Design review of an antibody Fv against a DprA winged helix protein

The target was a DprA winged helix domain-containing protein from Candidatus Wildermuthbacteria.

Target sequence: MITTVFSLTPSEVQAELMRLLLVLSSEGVQEVPFTQALELLHREVGVPERVLASSQEVSVAALELNRKGLIRYEQGILRIRG

Starting Fv (heavy chain H: and light chain L:, each numbered sequentially): VH: QVQLVQSGAEVKKPGSSVKVSCKASGGNFSYLRISWVRQAPGQGLEWMGWIKLRYGTTNYAQKFQGRVIITADESSNTAYMELNSLKSEDTAVYYCAKYEYFVNSSSSSSPFSVIDIWGQGTMVTVSS VL: DIVLTQTPLSLPVSLGDQASISCRSSQSLVDSNGNTYLHWYLQKPGQSPKLLIYKVSNRLSGVPDRFSGSGSGTDFTLKISRVEAEDLGVYFCSQTTSSGRLTFGAGTKLELK

Here is the predicted structure of the unmutated complex.
Amino acid sequence: MITTVFSLTPSEVQAELMRLLLVLSSEGVQEVPFTQALELLHREVGVPERVLASSQEVSVAALELNRKGLIRYEQGILRIRG
Amino acid sequence: QVQLVQSGAEVKKPGSSVKVSCKASGGNFSYLRISWVRQAPGQGLEWMGWIKLRYGTTNYAQKFQGRVIITADESSNTAYMELNSLKSEDTAVYYCAKYEYFVNSSSSSSPFSVIDIWGQGTMVTVSS
Amino acid sequence: DIVLTQTPLSLPVSLGDQASISCRSSQSLVDSNGNTYLHWYLQKPGQSPKLLIYKVSNRLSGVPDRFSGSGSGTDFTLKISRVEAEDLGVYFCSQTTSSGRLTFGAGTKLELK
Repeated sequence: MITTVFSLTPSEVQAELMRLLLVLSSEGVQEVPFTQALELLHREVGVPERVLASSQEVSVAALELNRKGLIRYEQGILRIRG
Repeated sequence: QVQLVQSGAEVKKPGSSVKVSCKASGGNFSYLRISWVRQAPGQGLEWMGWIKLRYGTTNYAQKFQGRVIITADESSNTAYMELNSLKSEDTAVYYCAKYEYFVNSSSSSSPFSVIDIWGQGTMVTVSS
Repeated sequence: DIVLTQTPLSLPVSLGDQASISCRSSQSLVDSNGNTYLHWYLQKPGQSPKLLIYKVSNRLSGVPDRFSGSGSGTDFTLKISRVEAEDLGVYFCSQTTSSGRLTFGAGTKLELK
């Protein structure tokens, strides 16, 4: 019997990434390198025994948020569209 | 722009418990990490522990392990600190404080965090 | 646990004086990546602590340039080039471990002679 805990759907990964970027934006941080966003997402949202989402899953989420016009994701930099 | 608003002052008897609240407001705060720090009258600052609001992960200072319980209600962006078996030496102002995040322009660098925003403090007086 | 020792505990000054506050750590504060997470706070009477300087020498936005931090390893210094009345209060150094645990120095009270 295998139980998956903290497994996120693609839309949940998008929501987690968007929440992180909004927190950073509220602190005046408007541009975030993808690798640092990934590290913060893991460190501040994840639990010790689990990876919240893979680099690839977060990258897909960033691309989807960009397509939706909610963020700009260019050359490895994430920015909340203002 | 984030504000931390704490519950009001309390007077408690020895042996009882106190639970102090800390509500974060302004913007989207589900990702907050909150520390609790206390200060006895005329004394220095003493770290008690932190919580990540999203999933409730905690880390406690050794001195308070077993007496402190830090919890969070993600839906209301509120953290709580409960201190049990109160003694007169627990008389102090209790602060919640939030970690601020700093990113670097270089993609190869690691981001860091530091406490910058503090609640107004909650005086807890323990007297017989 | 890491111990931060501040000296002096009380620093009487006249307005316009230079002030210097020391913080010594029981262990090196340099992490495995070469970063040093030593910070300085000011607590004015009746107020919550306020961050002044992070990572040894970085002034927070809005902090006057008369405040400067320096040091490495285990020895750190906060200097105020010309003390103003608004600078009076208790100064704390603080450090953060890799797990996010904090410690504070005992504080240095900057007060008028």

Every structure and binding outcome described here came from computation, and none was measured.

In round 1, carrying H:Arg33→Tyr/H:Phe112→Trp, the binder was predicted to attach far less firmly. H:Arg33 had formed a salt bridge with target Glu44, which tyrosine cannot do, while H:Phe112 had only grazed target Arg43. No reliable pose emerged to show what the new rings did.

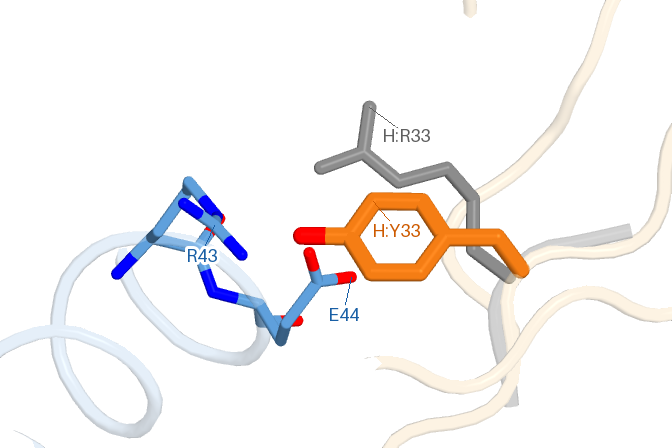
H:Arg33→Tyr overlaid on the earlier pose near target Arg43 and Glu44, with the old side chain gray, the new orange and target residues blue. Only one of the repeated predictions is pictured each time, with dashes for its possible hydrogen bonds; the text follows the consensus of the predictions, so the two can differ.

In round 2, H:Asn28→Glu/H:Arg54→Tyr/H:Asn104→Leu sharply decreased predicted affinity. H:Asn28 had rested against target Leu22, H:Arg54 had paired with target Glu16, and H:Asn104 had made a backbone hydrogen bond to target Gln36. The new contacts were uncertain, but removing a base and adding an acid may have suited this glutamate-rich site badly.

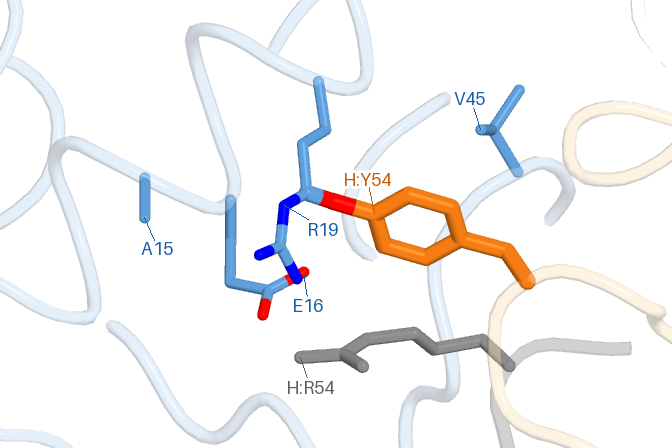
H:Arg54→Tyr near target Glu16 and Arg19.

Against the template, still the starting design, round 3's H:Tyr31→His/H:Tyr55→Glu was predicted to give a far poorer binder. H:Tyr31 had hydrogen-bonded to target Glu16 and lain against target Arg19, Leu20, Leu41 and Val45, while H:Tyr55 had covered target Phe6 and Val45. More polar replacements perhaps fitted these largely nonpolar patches poorly, though the variant could not be placed reliably.

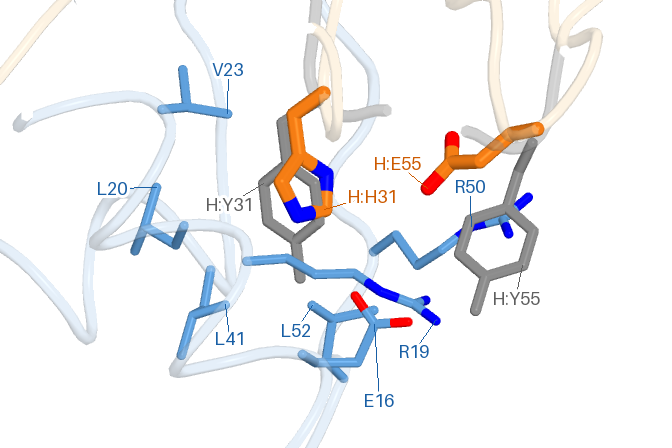
H:Tyr31→His/H:Tyr55→Glu near target Glu16, Leu20 and Arg50.

In round 4, H:Tyr55→Asp/H:Tyr101→Arg/H:Pro111→Asp made modelled binding far worse. H:Tyr101 had touched target Val23 and Leu24 and hydrogen-bonded to target Glu44, and H:Pro111 had sat against target Gln36, Glu39 and Leu40. An aspartate beside target Glu39 might have been repelled, but with three new charges and no dependable pose, the cause stayed open.

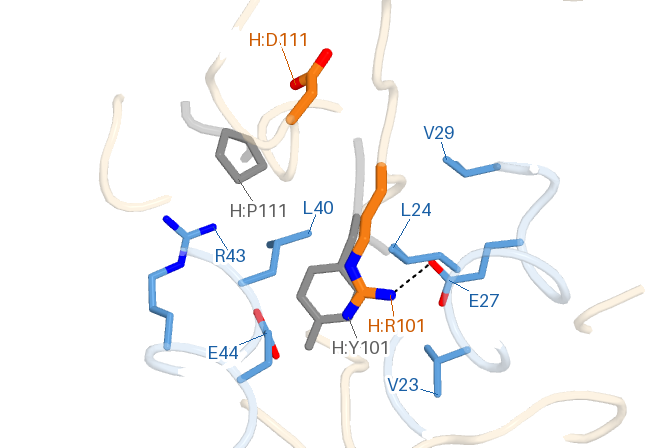
H:Tyr101→Arg/H:Pro111→Asp near target Glu27, Leu40 and Glu44.

With H:Tyr101→Thr/H:Asn104→Asp/L:Gly100→Asn in round 5, the binder was expected to hold less firmly. Threonine was probably too short to reach target Glu44 as the tyrosine had, although the pose was unresolved. L:Gly100 had made no lasting target contact.

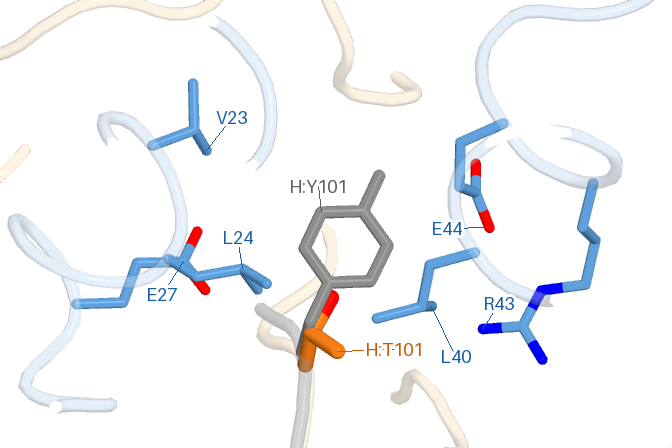
H:Tyr101→Thr near target Val23, Leu24 and Glu44.

Round 6's H:Tyr101→Asn/H:Ser110→Asp greatly lowered computed affinity. Asparagine likewise lacked the tyrosine's reach, and the aspartate put an acid where H:Ser110 had brushed target Gln36 and Glu39. Either could have hurt, but no trustworthy pose was available to tell.

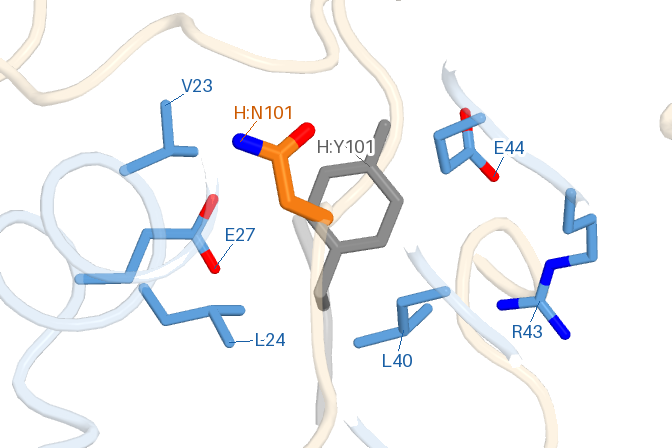
H:Tyr101→Asn overlaid on the earlier pose near target Leu24, Glu27 and Glu44.

Compared with the template, H:Tyr55→Lys/H:Ser106→Tyr in round 7 was predicted to leave a poorer binder. The ring lying on target Phe6 and Val45 was gone, and bulk was added where H:Ser106 had made a backbone hydrogen bond to target Gln36. The pose was uncertain, but charges of both signs at H:55 had now accompanied losses, hinting that the ring's packing mattered.

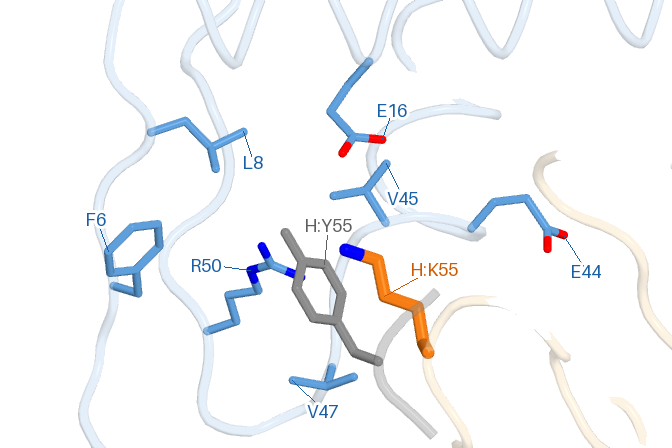
H:Tyr55→Lys near target Phe6, Val45 and Arg50.

In round 8, H:Glu100→Gln/H:Ser108→Asp left modelled binding about the same, and the template was retained. H:Glu100 had pressed against target Glu27, acid beside acid. Glutamine removed the like charge but hardly reached that residue, so the relief may have been offset by lost packing. H:108 had no stable contact before or after.

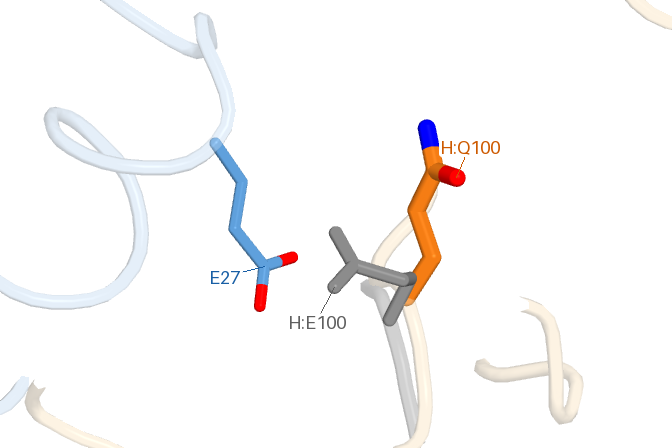
H:Glu100→Gln beside target Glu27.

Carrying H:Arg33→Phe/H:Tyr101→Lys in round 9, the binder was predicted to attach much more weakly. Both original residues had engaged target Glu44, one by a salt bridge and one by a hydrogen bond. Lysine could in principle pair with that acid, but it did not rescue this combination, which found no settled pose.

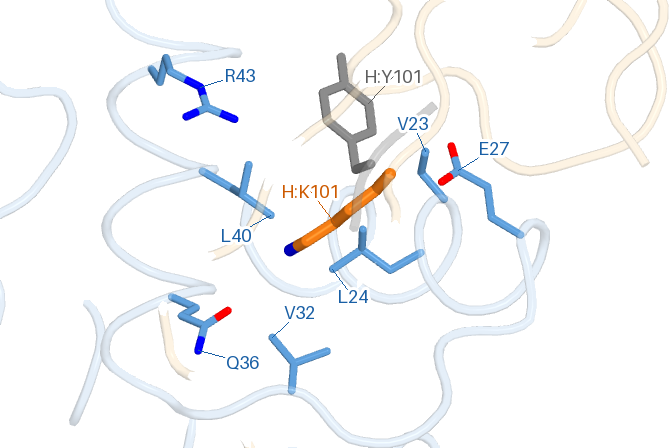
H:Tyr101→Lys overlaid on the earlier pose near target Leu24, Glu27 and Leu40.

In round 10, H:Lys52→Asn/H:Tyr101→Asn cut predicted affinity steeply. H:Lys52 had hydrogen-bonded to the backbone of target Arg43 and Gly46 and leaned on target Glu44. Two shorter side chains plausibly loosened the hold on this helix end, though their contacts could not be established.

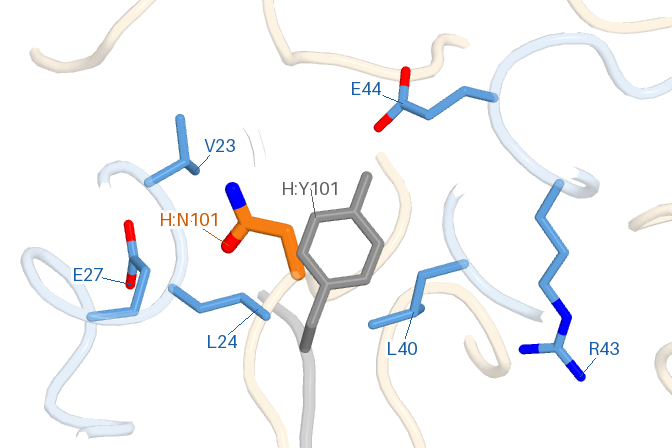
H:Tyr101→Asn near target Leu40, Arg43 and Glu44.

Against the template, round 11's H:Arg33→His/H:Lys98→Tyr/H:Pro111→Leu was predicted to yield a much poorer binder. It removed the residues that had formed salt bridges with target Glu44 and Glu27, along with the proline lying on target Leu40. Lost charge pairing or a more flexible CDR-H3 could have been responsible, and no clear pose distinguished them.

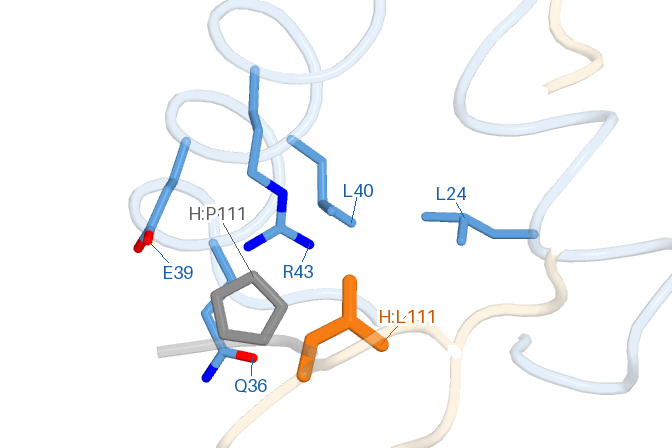
H:Pro111→Leu overlaid on the earlier pose near target Gln36, Glu39 and Leu40.

In round 12, H:Tyr31→Phe/H:Ser110→Pro made computed binding worse. Phenylalanine kept the ring but had no hydroxyl to offer target Glu16, while proline may have distorted CDR-H3 next to H:Pro111. Without a reliable pose, both explanations remained tentative.

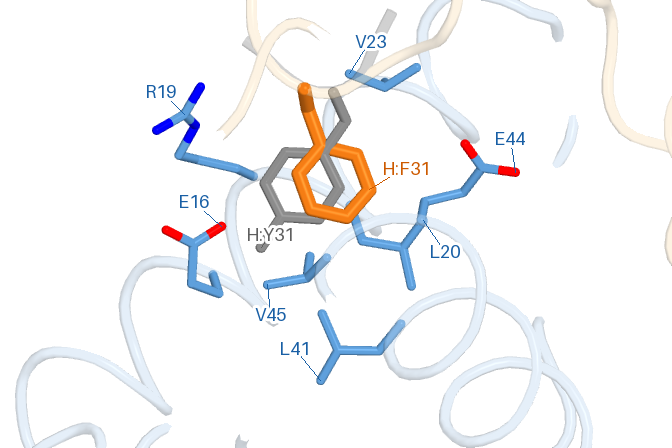
H:Tyr31→Phe near target Glu16, Leu20 and Val45.

With H:Tyr31→Gly/H:Thr57→Arg/H:Ser109→Asp in round 13, the binder was expected to attach about as firmly, and the template stayed. Glycine lost all the tyrosine's contacts, but H:Leu32 now met target Val23 and Glu44, and H:Arg54 settled against target Arg19. H:Arg57 only skimmed the target around Val47 and Pro48, as the threonine had, and H:Asp109 kept the backbone hydrogen bond to target Gln36. The new packing may have compensated, so H:Tyr31 appeared dispensable in this setting.

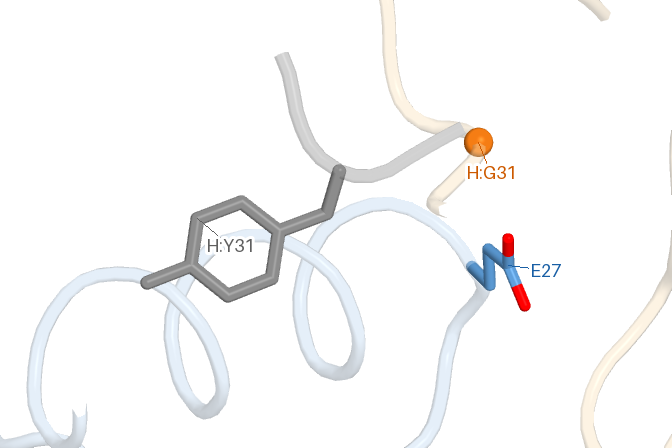
H:Tyr31→Gly with target Glu27, the old binder overlaid on the new pose.

In round 14, H:Tyr101→Arg/H:Asn104→Ser increased predicted affinity, and this variant became the template. H:Arg101 gave up the tyrosine's packing on target Val23 and Leu24, lay against target Leu40, and formed salt bridges with both target Glu27 and Glu44. H:Arg33 lost its own bridge to target Glu44, while H:Ser104 preserved the backbone bond to target Gln36. Arginine's broad guanidinium group can span two acids, a plausible source of the gain, although the serine's share was not isolated. The same arginine had appeared in round 4, where the accompanying aspartates may have outweighed it.

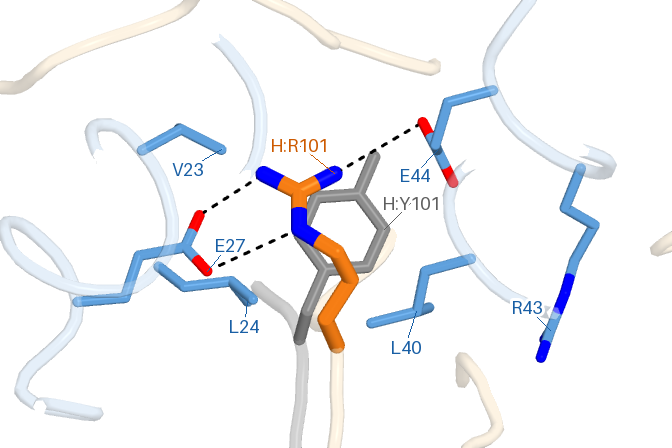
H:Tyr101→Arg near target Glu27, Leu40 and Glu44.

Against this new template, round 15's H:Arg54→Glu/H:Ser107→Trp was predicted to leave a far poorer binder. The charge reversal put an acid where arginine had paired with target Glu16. H:Ser107 had fitted against target Pro33 with a backbone hydrogen bond to target Thr35, in a spot perhaps too tight for tryptophan. The variant's pose was too uncertain to confirm either idea.

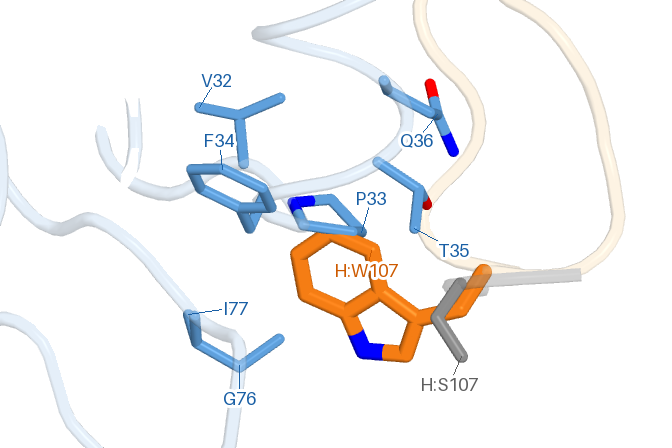
H:Ser107→Trp overlaid on the earlier pose near target Pro33, Thr35 and Gln36.

In round 16, H:Arg101→Tyr/H:Val103→Thr made modelled binding much worse. The two salt bridges to target Glu27 and Glu44 gave way to hydrogen bonds, and the return of H:Arg33's bridge to target Glu44 did not make up the loss. H:Val103 had contacted target Val29 and Val32, whereas the more polar threonine kept only the latter. The result was consistent with a preference for arginine at H:101, but lost nonpolar packing could also have contributed.

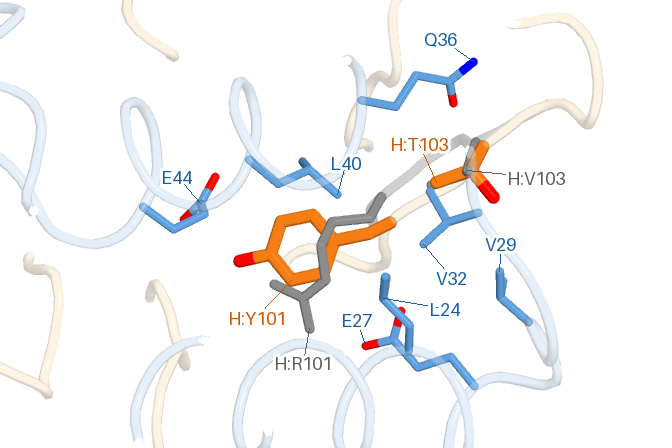
H:Arg101→Tyr/H:Val103→Thr near target Glu27, Val29, Val32 and Glu44.

Carrying H:Ser30→Asp/H:Glu100→Ile/H:Ser106→Asp in round 17, the binder was predicted to attach more firmly, and all three mutations were kept. H:Asp30 retained the serine's packing against target Arg19 and added a salt bridge to it. H:Glu100 had made no persistent contact in the template, whereas isoleucine rested on target Glu27 without bringing a like charge. H:Asp106 maintained the backbone bond to target Gln36, and H:Arg101 gained packing on target Leu24 and a backbone hydrogen bond to target Glu27. Some packing was lost, including that of H:Ser107 on target Pro33. Better charge matching probably helped, though no single mutation could be credited.

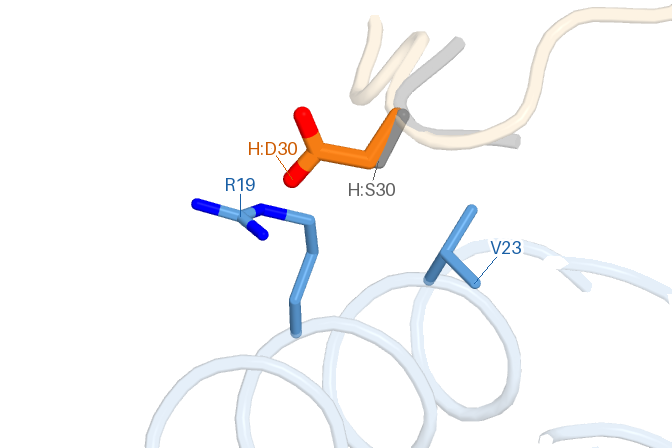
H:Ser30→Asp near target Arg19 and Val23.

The best design overall carried H:Ser30→Asp/H:Glu100→Ile/H:Tyr101→Arg/H:Asn104→Ser/H:Ser106→Asp. It was predicted to bind far better than the starting Fv, with a confidently modelled interface.

Final sequence: VH: QVQLVQSGAEVKKPGSSVKVSCKASGGNFDYLRISWVRQAPGQGLEWMGWIKLRYGTTNYAQKFQGRVIITADESSNTAYMELNSLKSEDTAVYYCAKYIRFVSSDSSSSPFSVIDIWGQGTMVTVSS VL: DIVLTQTPLSLPVSLGDQASISCRSSQSLVDSNGNTYLHWYLQKPGQSPKLLIYKVSNRLSGVPDRFSGSGSGTDFTLKISRVEAEDLGVYFCSQTTSSGRLTFGAGTKLELK

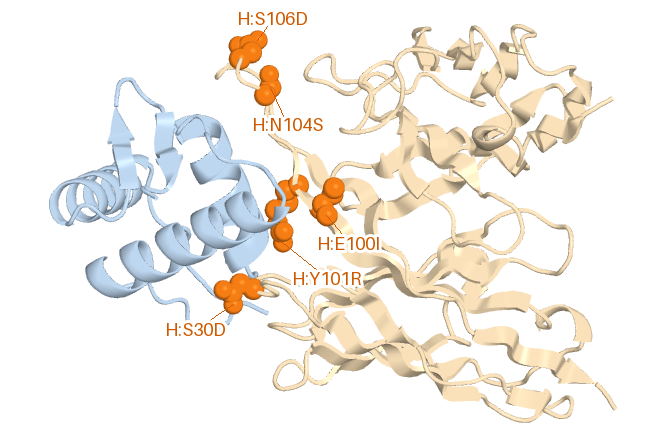
The whole final complex, with the target pale blue, the binder pale orange and side chains that differ from the start as orange spheres.

The predictions favored a heavy-chain interface that answered the target's charges one by one: arginine at H:101 between target Glu27 and Glu44, lysine at H:98 for target Glu27, arginine at H:54 for target Glu16, and aspartate at H:30 for target Arg19. Packing came from tyrosines at H:31 and H:55 and from nonpolar side chains at H:100, H:103 and H:111. Small polar residues at H:104, H:106, H:107 and H:109 made backbone hydrogen bonds to target Thr35 and Gln36.

The predictions disfavored combinations that put a short side chain at H:101, charged H:55, replaced H:Pro111, added bulky rings at H:106 or H:107, or removed the basic residues at H:33, H:52, H:54 or H:98. Every round changed several residues, so these preferences rested on combinations rather than on single mutations.